# Nanobody design against a bacterial IS200-like protein

The target was a bacterial protein containing a transposase IS200-like domain.

Target sequence: MNCDAPFSEPGRKNPSSGAHIQLGRPNFFLLTVNTEHREPWLADTTVQQLLHQTWQETIAWLVGDYLIMPDHLHLFCAPRDLAFTIEQWITYWKREFGRNHGRAEWRFQSRGWHHRLREDKDYSDKWLYVQENPLRKNLVTRIEDWPYKGRVHDIRW

Starting nanobody: QVQLQESGGGLVQAGGSLRLSCAASGSSISTNRVGWYRQAPGKQRELVAAILSSGLTNYANSVKGRFTISRDNAANTVYLQMNSLKPEDTAVYYCNVRVRRGLLETEDYWGQGTQVTVSS

Folding the sequences together gives this model.
């Protein structure tokens, strides 16, 4: 659900990461990216390390919290420089990730799903929902047992 | 602006070892992604090993456990230690440095290559 209504939260400080703020509010997006043909190669320590490093370096947009499932991933992000669209940034980091691993079979679908979040509570609610994904798929019995998650930048206030 | 000079290639028997070196000038390698690629005749250039700016290393499956990439930041030099060499490792080996030029822009620099030939 996309909601474009901006809100002002008096007293909030800008994120230290340099993420762009629109009208005194965070400008967060939730991105979902799927593997080509839903092949289950993502839930792997090497893949996570390479993705994390790629996101640390591809900073036209800043990745916050992320969770990696076997055949898709979710990440929260915010623009750092409004000259670059989320689509340009997604294309760029997928390419850089590919150049970092060199594995022909580690391919993403060409597009992703993204939604702009309405407010900071939406981030928290959706992050909890995302973290429960391994539970819903019977991969673990507790949220804290899923290892393929992390945070790249502190984009929350 | 960045120049790369590979050395250390040659002819070696299967099971042998070689150490490739790549001396860089014009930019520091300490903050850049560096890598070794190889190209056999009639094939596309493929990644062999890389060091990301964080120090994270990555290897092609075909060389994992046999090859080790490293760098010496003071010497501005990247190394590839190749052990347990196989005839299938025969190729021209290229050094690569990736330099960031903008938020969505990188530039790759390549060496001239050094031939590695592994005889059976």
């Amino acid at each position: 659900m996309n909601c474009d209504a901006p809100f002002s939260e008096p007293g909030r400080k800008n994120p230290s990461s340099g993420a762009h703020i629109q009208l005194g509010r965070p400008n967060f997006f939730l991105l979902t990216v799927n593997t080509e043909h839903r092949e289950p190669w993502l839930a792997d320590t090497t893949v996570q390390q390479l993705l994390h490093q790629t996101w640390q370096e591809t900073i036209a947009w800043l990745v916050g919290d992320y969770l990696i499932m076997p055949d898709h991933l979710h990440l929260f992000c915010a623009p750092r420089d409004l000259a670059f669209t989320i689509e340009q940034w997604i294309t760029y980091w997928k390419r850089e990730f590919g150049r970092n691993h060199g594995r022909a079979e580690w391919r993403f679908q060409s597009r992703g799903w993204h939604h702009r979040l309405r407010e900071d509570k939406d981030y928290s609610d959706k992050w909890l929902y995302v973290q429960e994904n391994p539970l819903r798929k019977n991969l673990v019995t507790r949220i804290e047992d899923w290892p393929y998650k992390g945070r790249v930048h502190d984009i929350r206030w | 602006q960045v120049q790369l000079q590979e050395s250390g290639g040659g002819l070696v028997q299967a099971g042998g070892s070689l150490r490739l070196s790549c001396a860089a000038s014009g930019s520091s390698i300490s903050t850049n992604r560096v890598g070794w690629y190889r190209q056999a005749p009639g094939k596309q250039r493929e990644l062999v090993a890389a060091i990301l700016s964080s120090g994270l290393t990555n290897y092609a499956n075909s060389v994992k456990g046999r090859f080790t990439i490293s760098r010496d930041n003071a010497a501005n030099t990247v190394y590839l230690q190749m052990n347990s060499l196989k005839p299938e490792d025969t190729a021209v080996y290229y050094c690569n440095v990736r330099v960031r030029r903008g938020l969505l822009e990188t530039e790759d620099y390549w060496g001239q290559g050094t031939q590695v030939t592994v005889s059976s």

The site combined a helical face, including target Gln53, Glu57, Tyr92, Glu96, Arg99 and Asn100, with loops bearing Ile59, Ala60, Phe84 and His101. All structures were models, and their effects on binding were computed, not measured. Numbering is sequential along each chain rather than by an antibody scheme, and every mutation is in the binder.

## The helical face and its edges

The first variant was Arg33His/Asn58Ser/Arg98Trp. In CDR1, Arg33 had hydrogen-bonded to target Asn100 and the Arg99 backbone. In CDR2, Asn58 had touched target Leu50 and bonded to the Asn100 backbone. In CDR3, Arg98 had paired with target Glu96, bonded to Asn100 and lain against Arg99. Together the mutations favored predicted binding, and this became the current lead. His33 bonded to target Glu57, Ser58 kept the backbone bond, and Trp98 rested on Arg99. Binder Arg100 gained salt bridges to Glu57 and Glu96. Less positive charge near target Arg99 may have helped, though no mutation was isolated.

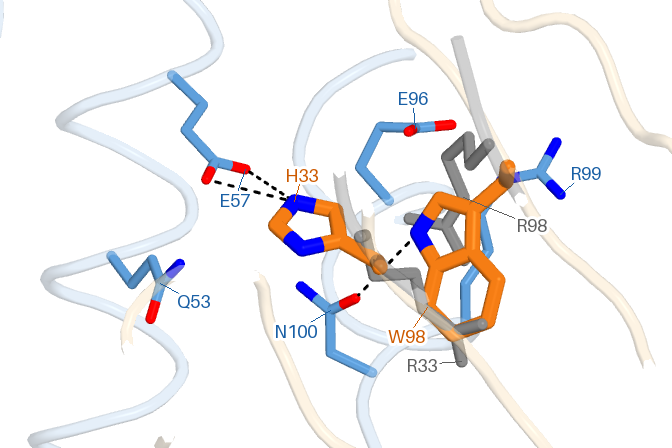
Arg98Trp and Arg33His near target Glu57, Glu96, Arg99 and Asn100, with old side chains gray, new ones orange and target residues blue. In every panel, a dashed line is a polar contact in that particular model; the text counts only contacts that most of the models share.

Trp98Asn/Arg100Tyr replaced the ring on target Arg99 and the arginine bridging Glu57 and Glu96. This variant was expected to bind far less avidly than the current lead. It had no reliable pose, but neither new side chain could have kept those salt bridges.

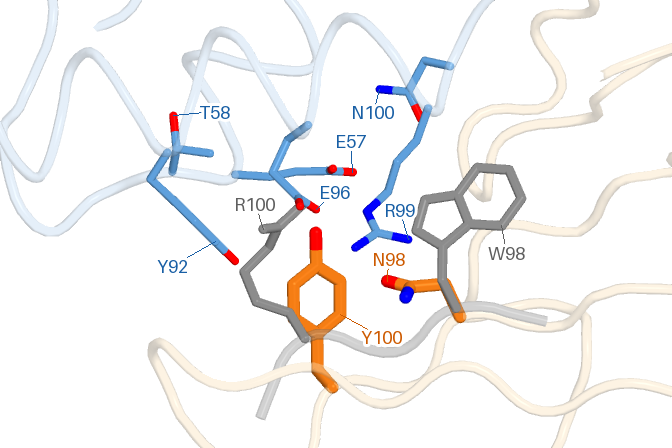
Arg100Tyr and Trp98Asn overlaid on the earlier pose, near target Glu57, Glu96 and Arg99.

Ser54Asn/Ser58Leu changed two CDR2 serines, bonded respectively to target Gln53 and the Asn100 backbone. Predicted affinity worsened sharply, and the binder could not be placed with confidence. Leucine lacks a hydroxyl and may have crowded position 58.

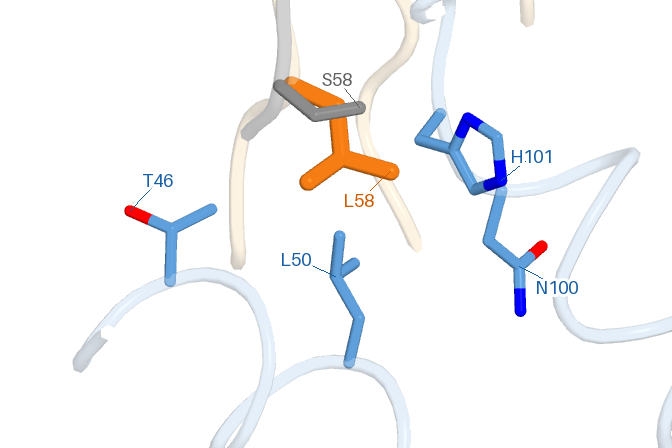
Ser58Leu overlaid on the earlier pose, beside target Leu50, Asn100 and His101.

Ser53Glu/Gly102Ser altered a serine that grazed target Gln53 and Glu57 and a glycine that grazed Tyr92. The pair pushed modelled binding steeply downward, leaving no dependable pose. Glutamate might have repelled target Glu57, or CDR3 might have needed glycine's flexibility.

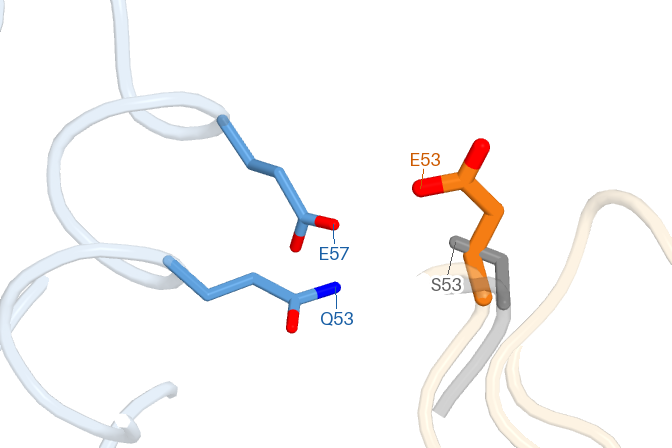
Ser53Glu overlaid on the earlier pose, near target Gln53 and Glu57.

Ser54Asn/Trp98Arg revisited the serine bonded to target Gln53 and the tryptophan on Arg99. Applied to the current lead, it favored predicted binding and was carried forward. Asn54 both bonded to Gln53 and packed against it. The restored Arg98 took over the Glu96 salt bridge from binder Arg100 and bonded to target Asn100 and the Arg99 backbone, which perhaps outweighed the neighboring positive charge. Asn54's presence here also pointed to Leu58 as the likelier liability in the earlier pair.

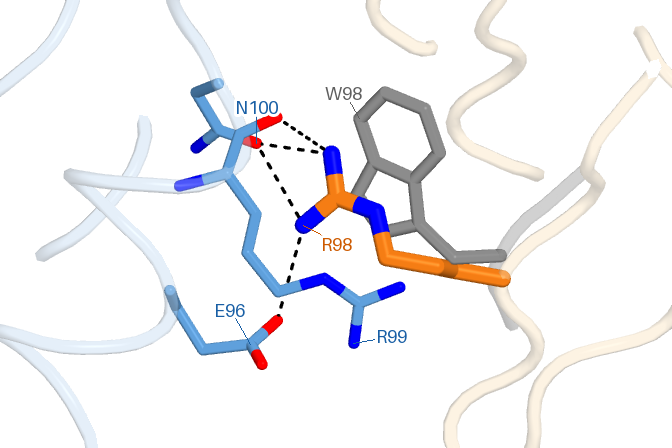
Trp98Arg among target Glu96, Arg99 and Asn100.

Leu52Met/Arg98Ser/Thr106Asp changed that arginine, a CDR2 leucine against target Asn100, and a CDR3 threonine bonded to Tyr92. The variant was likely to bind much more weakly than the current lead. No convincing pose emerged. Serine was probably too short to replace Arg98, and Asp106 may have sat uncomfortably near target Glu96.

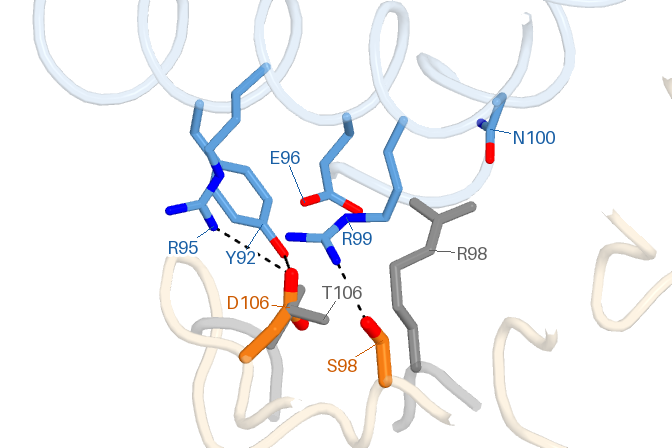
Thr106Asp and Arg98Ser near target Tyr92, Glu96, Arg99 and Asn100.

## The Phe84 patch and neighboring contacts

In Arg98Asp/Arg100Ser/Leu103Tyr, the residues replaced were the partner of target Glu96, an arginine now only brushing Glu57 and Tyr92, and a leucine against Ile59, Ala60, Asp81 and Phe84. Computed affinity fell heavily, with no trustworthy pose. Putting an acid opposite Glu96 was one plausible cause among the three changes.

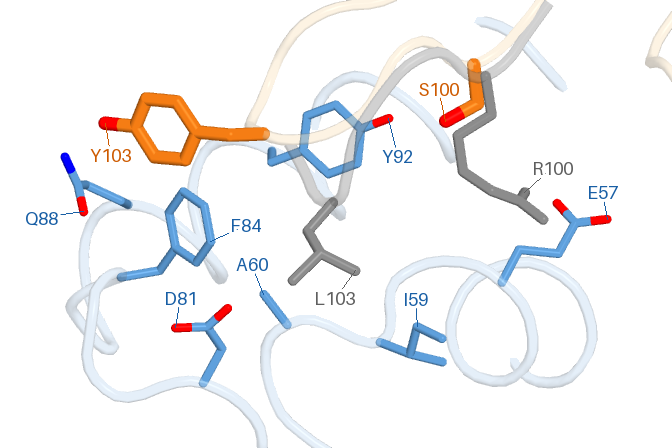
Leu103Tyr and Arg100Ser overlaid on the earlier pose, near target Glu57, Ala60, Phe84 and Tyr92.

Ser58Leu/Leu103Ala changed the same CDR3 leucine and the serine that by then touched target His101 and bonded to the Gly102 backbone. This drove predicted binding far down. Leu58 lay against target Leu50 and Asn100 without a hydrogen bond, while Ala103 reached only Ala60 and Phe84. Binder Asn61, Arg98 and Thr106 each lost a hydrogen bond too. The new greasy contacts apparently could not repay the lost bonds and thinner packing.

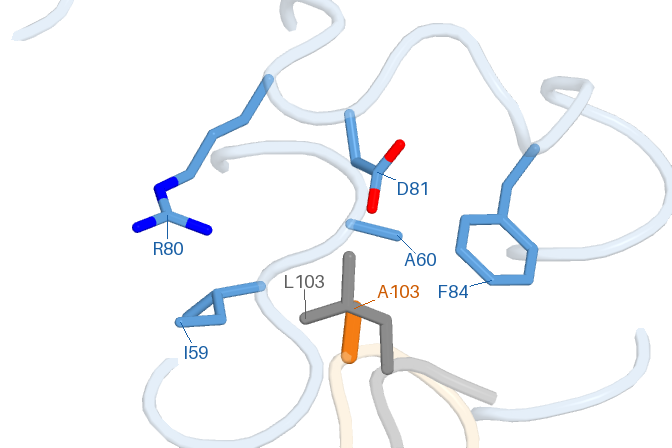
Leu103Ala beside target Ile59, Ala60, Asp81 and Phe84.

Asn96Arg/Leu104Asn replaced an asparagine at the fringe of target Arg99 and a leucine nestled among Ala60, Phe84, Gln88 and Tyr92. The combination strongly disfavored modelled binding, and its placement was uncertain. It may have brought like charges together while putting a polar amide into a largely hydrophobic patch.

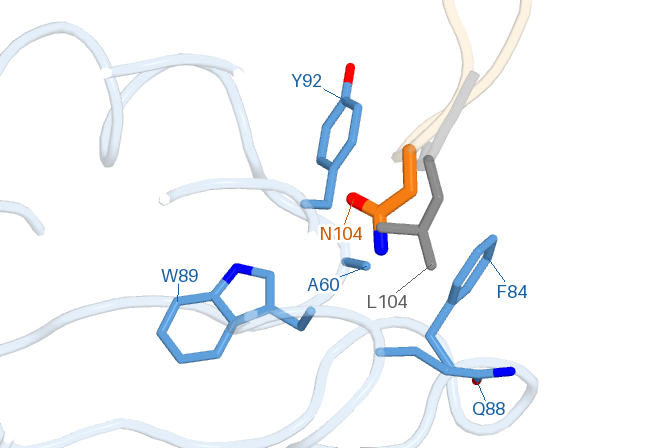
Leu104Asn near target Ala60, Phe84, Gln88, Trp89 and Tyr92.

## CDR2 and CDR3 across the site

Leu52Phe/Ser53Glu changed the leucine on target Asn100 and the serine then bonded to Glu57. The variant was expected to bind less avidly than the current lead. Phe52 spread across target Leu50, Gln53 and Asn100, but Glu53 found no stable partner, and binder Asn54 stopped packing on Gln53. A second setback with Glu53 fitted repulsion from target Glu57, without proving it.

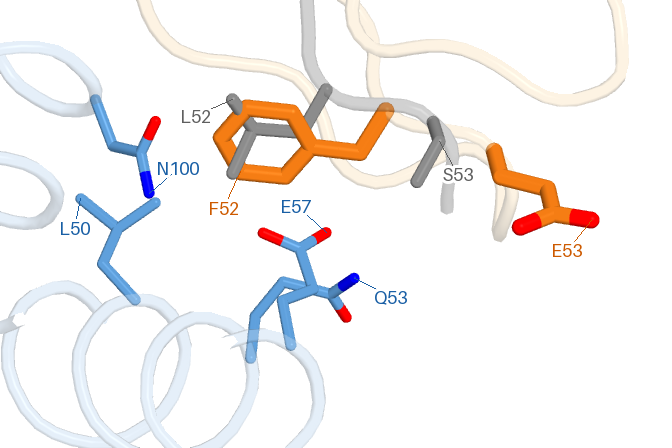
Leu52Phe and Ser53Glu near target Leu50, Gln53, Glu57 and Asn100.

Leu56Phe/Arg100Met/Asp108Thr altered a CDR2 leucine on target Gln49, the lightly engaged Arg100, and a CDR3 aspartate paired with target Arg99. Predicted affinity dropped a long way, and the model settled on no clear pose. Removing the countercharge to Arg99 may have contributed.

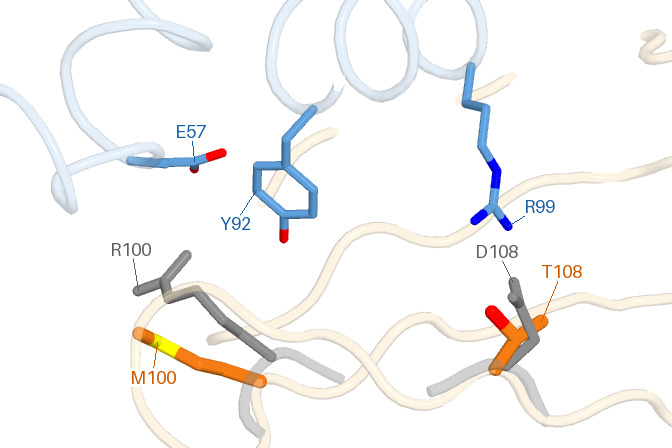
Arg100Met and Asp108Thr overlaid on the earlier pose, near target Glu57, Tyr92 and Arg99.

Ser53Gln/Asn54Tyr/Leu104Trp enlarged the residues bonded to target Glu57 and Gln53, along with the leucine between Phe84 and Tyr92. The set sent computed binding sharply downward. Crowding was a reasonable guess, but without a credible pose it could not be located.

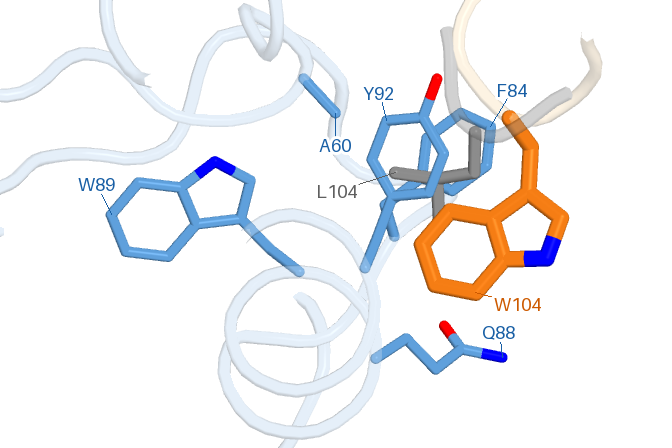
Leu104Trp among target Ala60, Phe84, Gln88, Trp89 and Tyr92.

Leu56Gln/Thr106Ser changed the leucine on target Gln49 and the threonine bonded to Tyr92. Relative to the current lead, it disfavored predicted binding. Gln56 touched target Gln49 and Leu50, Ser106 bonded to Glu96 and Arg99 instead of Tyr92, and binder Arg98 lost its bond to the Arg99 backbone. These exchanges did not clearly explain the decline.

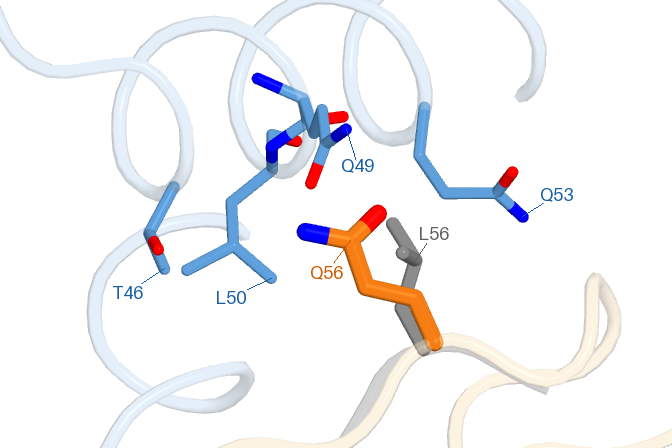
Leu56Gln beside target Gln49, Leu50 and Gln53.

Leu52Ile/Arg98Lys made conservative swaps at the leucine on target Asn100 and the arginine engaging Glu96, Arg99 and Asn100. The variant was likely to bind far less well than the current lead. The nanobody adopted a different pose, with Ile52 just grazing target Ile59 and Lys98 making no consistent contact. Charge alone may not replace arginine's broad, flat guanidinium group, although isoleucine's branching could also have mattered.

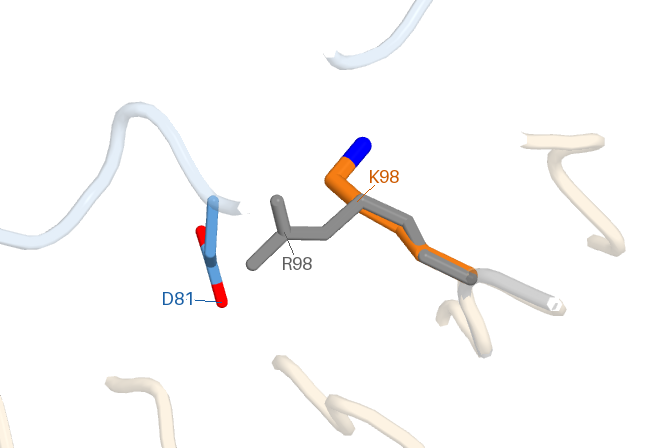
Arg98Lys near target Asp81, with the previous binder overlaid on the new pose.

Leu103Glu/Leu104Phe replaced both CDR3 leucines, the first against target Ile59, Ala60, Asp81 and Phe84, the second against Ala60, Phe84, Gln88 and Tyr92. Predicted affinity improved, and the variant became the current lead. Glu103 packed on target Thr58, Ile59, Ala60 and Phe84 and bonded to the Ile59 and Ala60 backbone. Phe104 lay among Thr58, Phe84, Gln88, Trp89 and Tyr92, while binder Thr106 lost its Tyr92 bond. The carboxylate probably suited exposed backbone amides and the ring its aromatic surroundings, but their contributions were not separated.

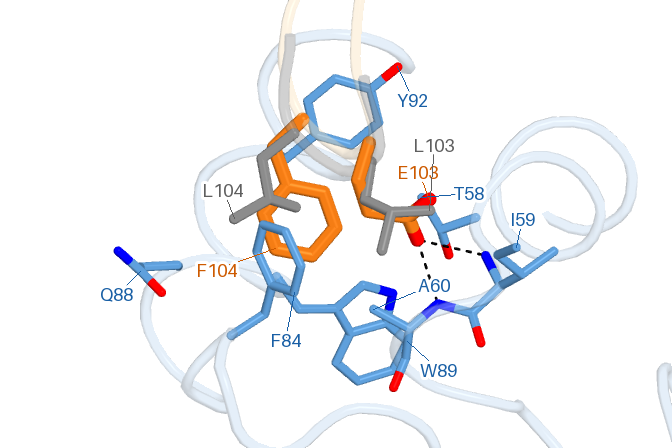
Leu104Phe and Leu103Glu against target Thr58, Ile59, Ala60, Phe84, Trp89 and Tyr92.

## The resulting interface

That last variant was the best overall, differing from the start by Arg33His/Ser54Asn/Asn58Ser/Leu103Glu/Leu104Phe. Its predicted binding was far better than the starting design's, with moderate confidence in the modelled interface.

Final nanobody: QVQLQESGGGLVQAGGSLRLSCAASGSSISTNHVGWYRQAPGKQRELVAAILSNGLTSYANSVKGRFTISRDNAANTVYLQMNSLKPEDTAVYYCNVRVRRGEFETEDYWGQGTQVTVSS

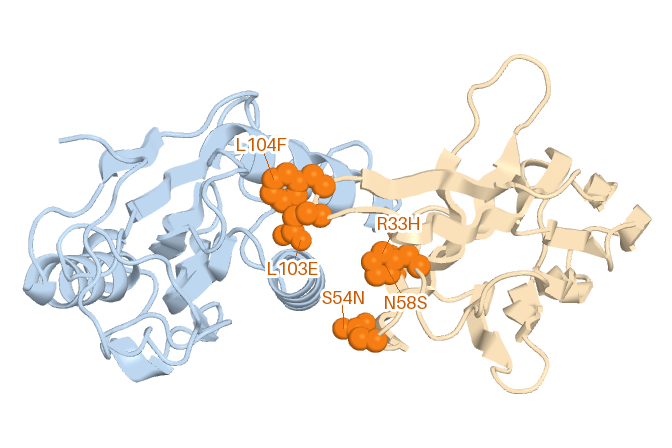
The final complex, with the target pale blue, the binder pale orange and side chains that differ from the start as orange spheres.

## What the target wants

The predictions favored a CDR3 that engages two surfaces. At the Phe84 patch, binder position 103 did best as a glutamate bonding to the target's loop backbone, together with phenylalanine at 104. On the helical face, the preferred arrangement set Arg98 against target Glu96 and Asn100, Asp108 against Arg99, and Arg100 at the Glu57 backbone. Tryptophan was also accommodated at 98, so a large, flat side chain may matter there.

Elsewhere, the models favored His33 bonding to target Glu57, compact polar residues at 53 and 54 for Gln53, and Ser58 for the Asn100 backbone. Leucines at 52 and 56 and framework Leu47 supplied packing.

Variants with Glu53, Leu58, a short residue or lysine at 98, any tested replacement of Arg100, alanine or tyrosine at 103, or asparagine or tryptophan at 104 were all predicted to bind worse. These are the choices to avoid first, though each was tested only alongside other mutations.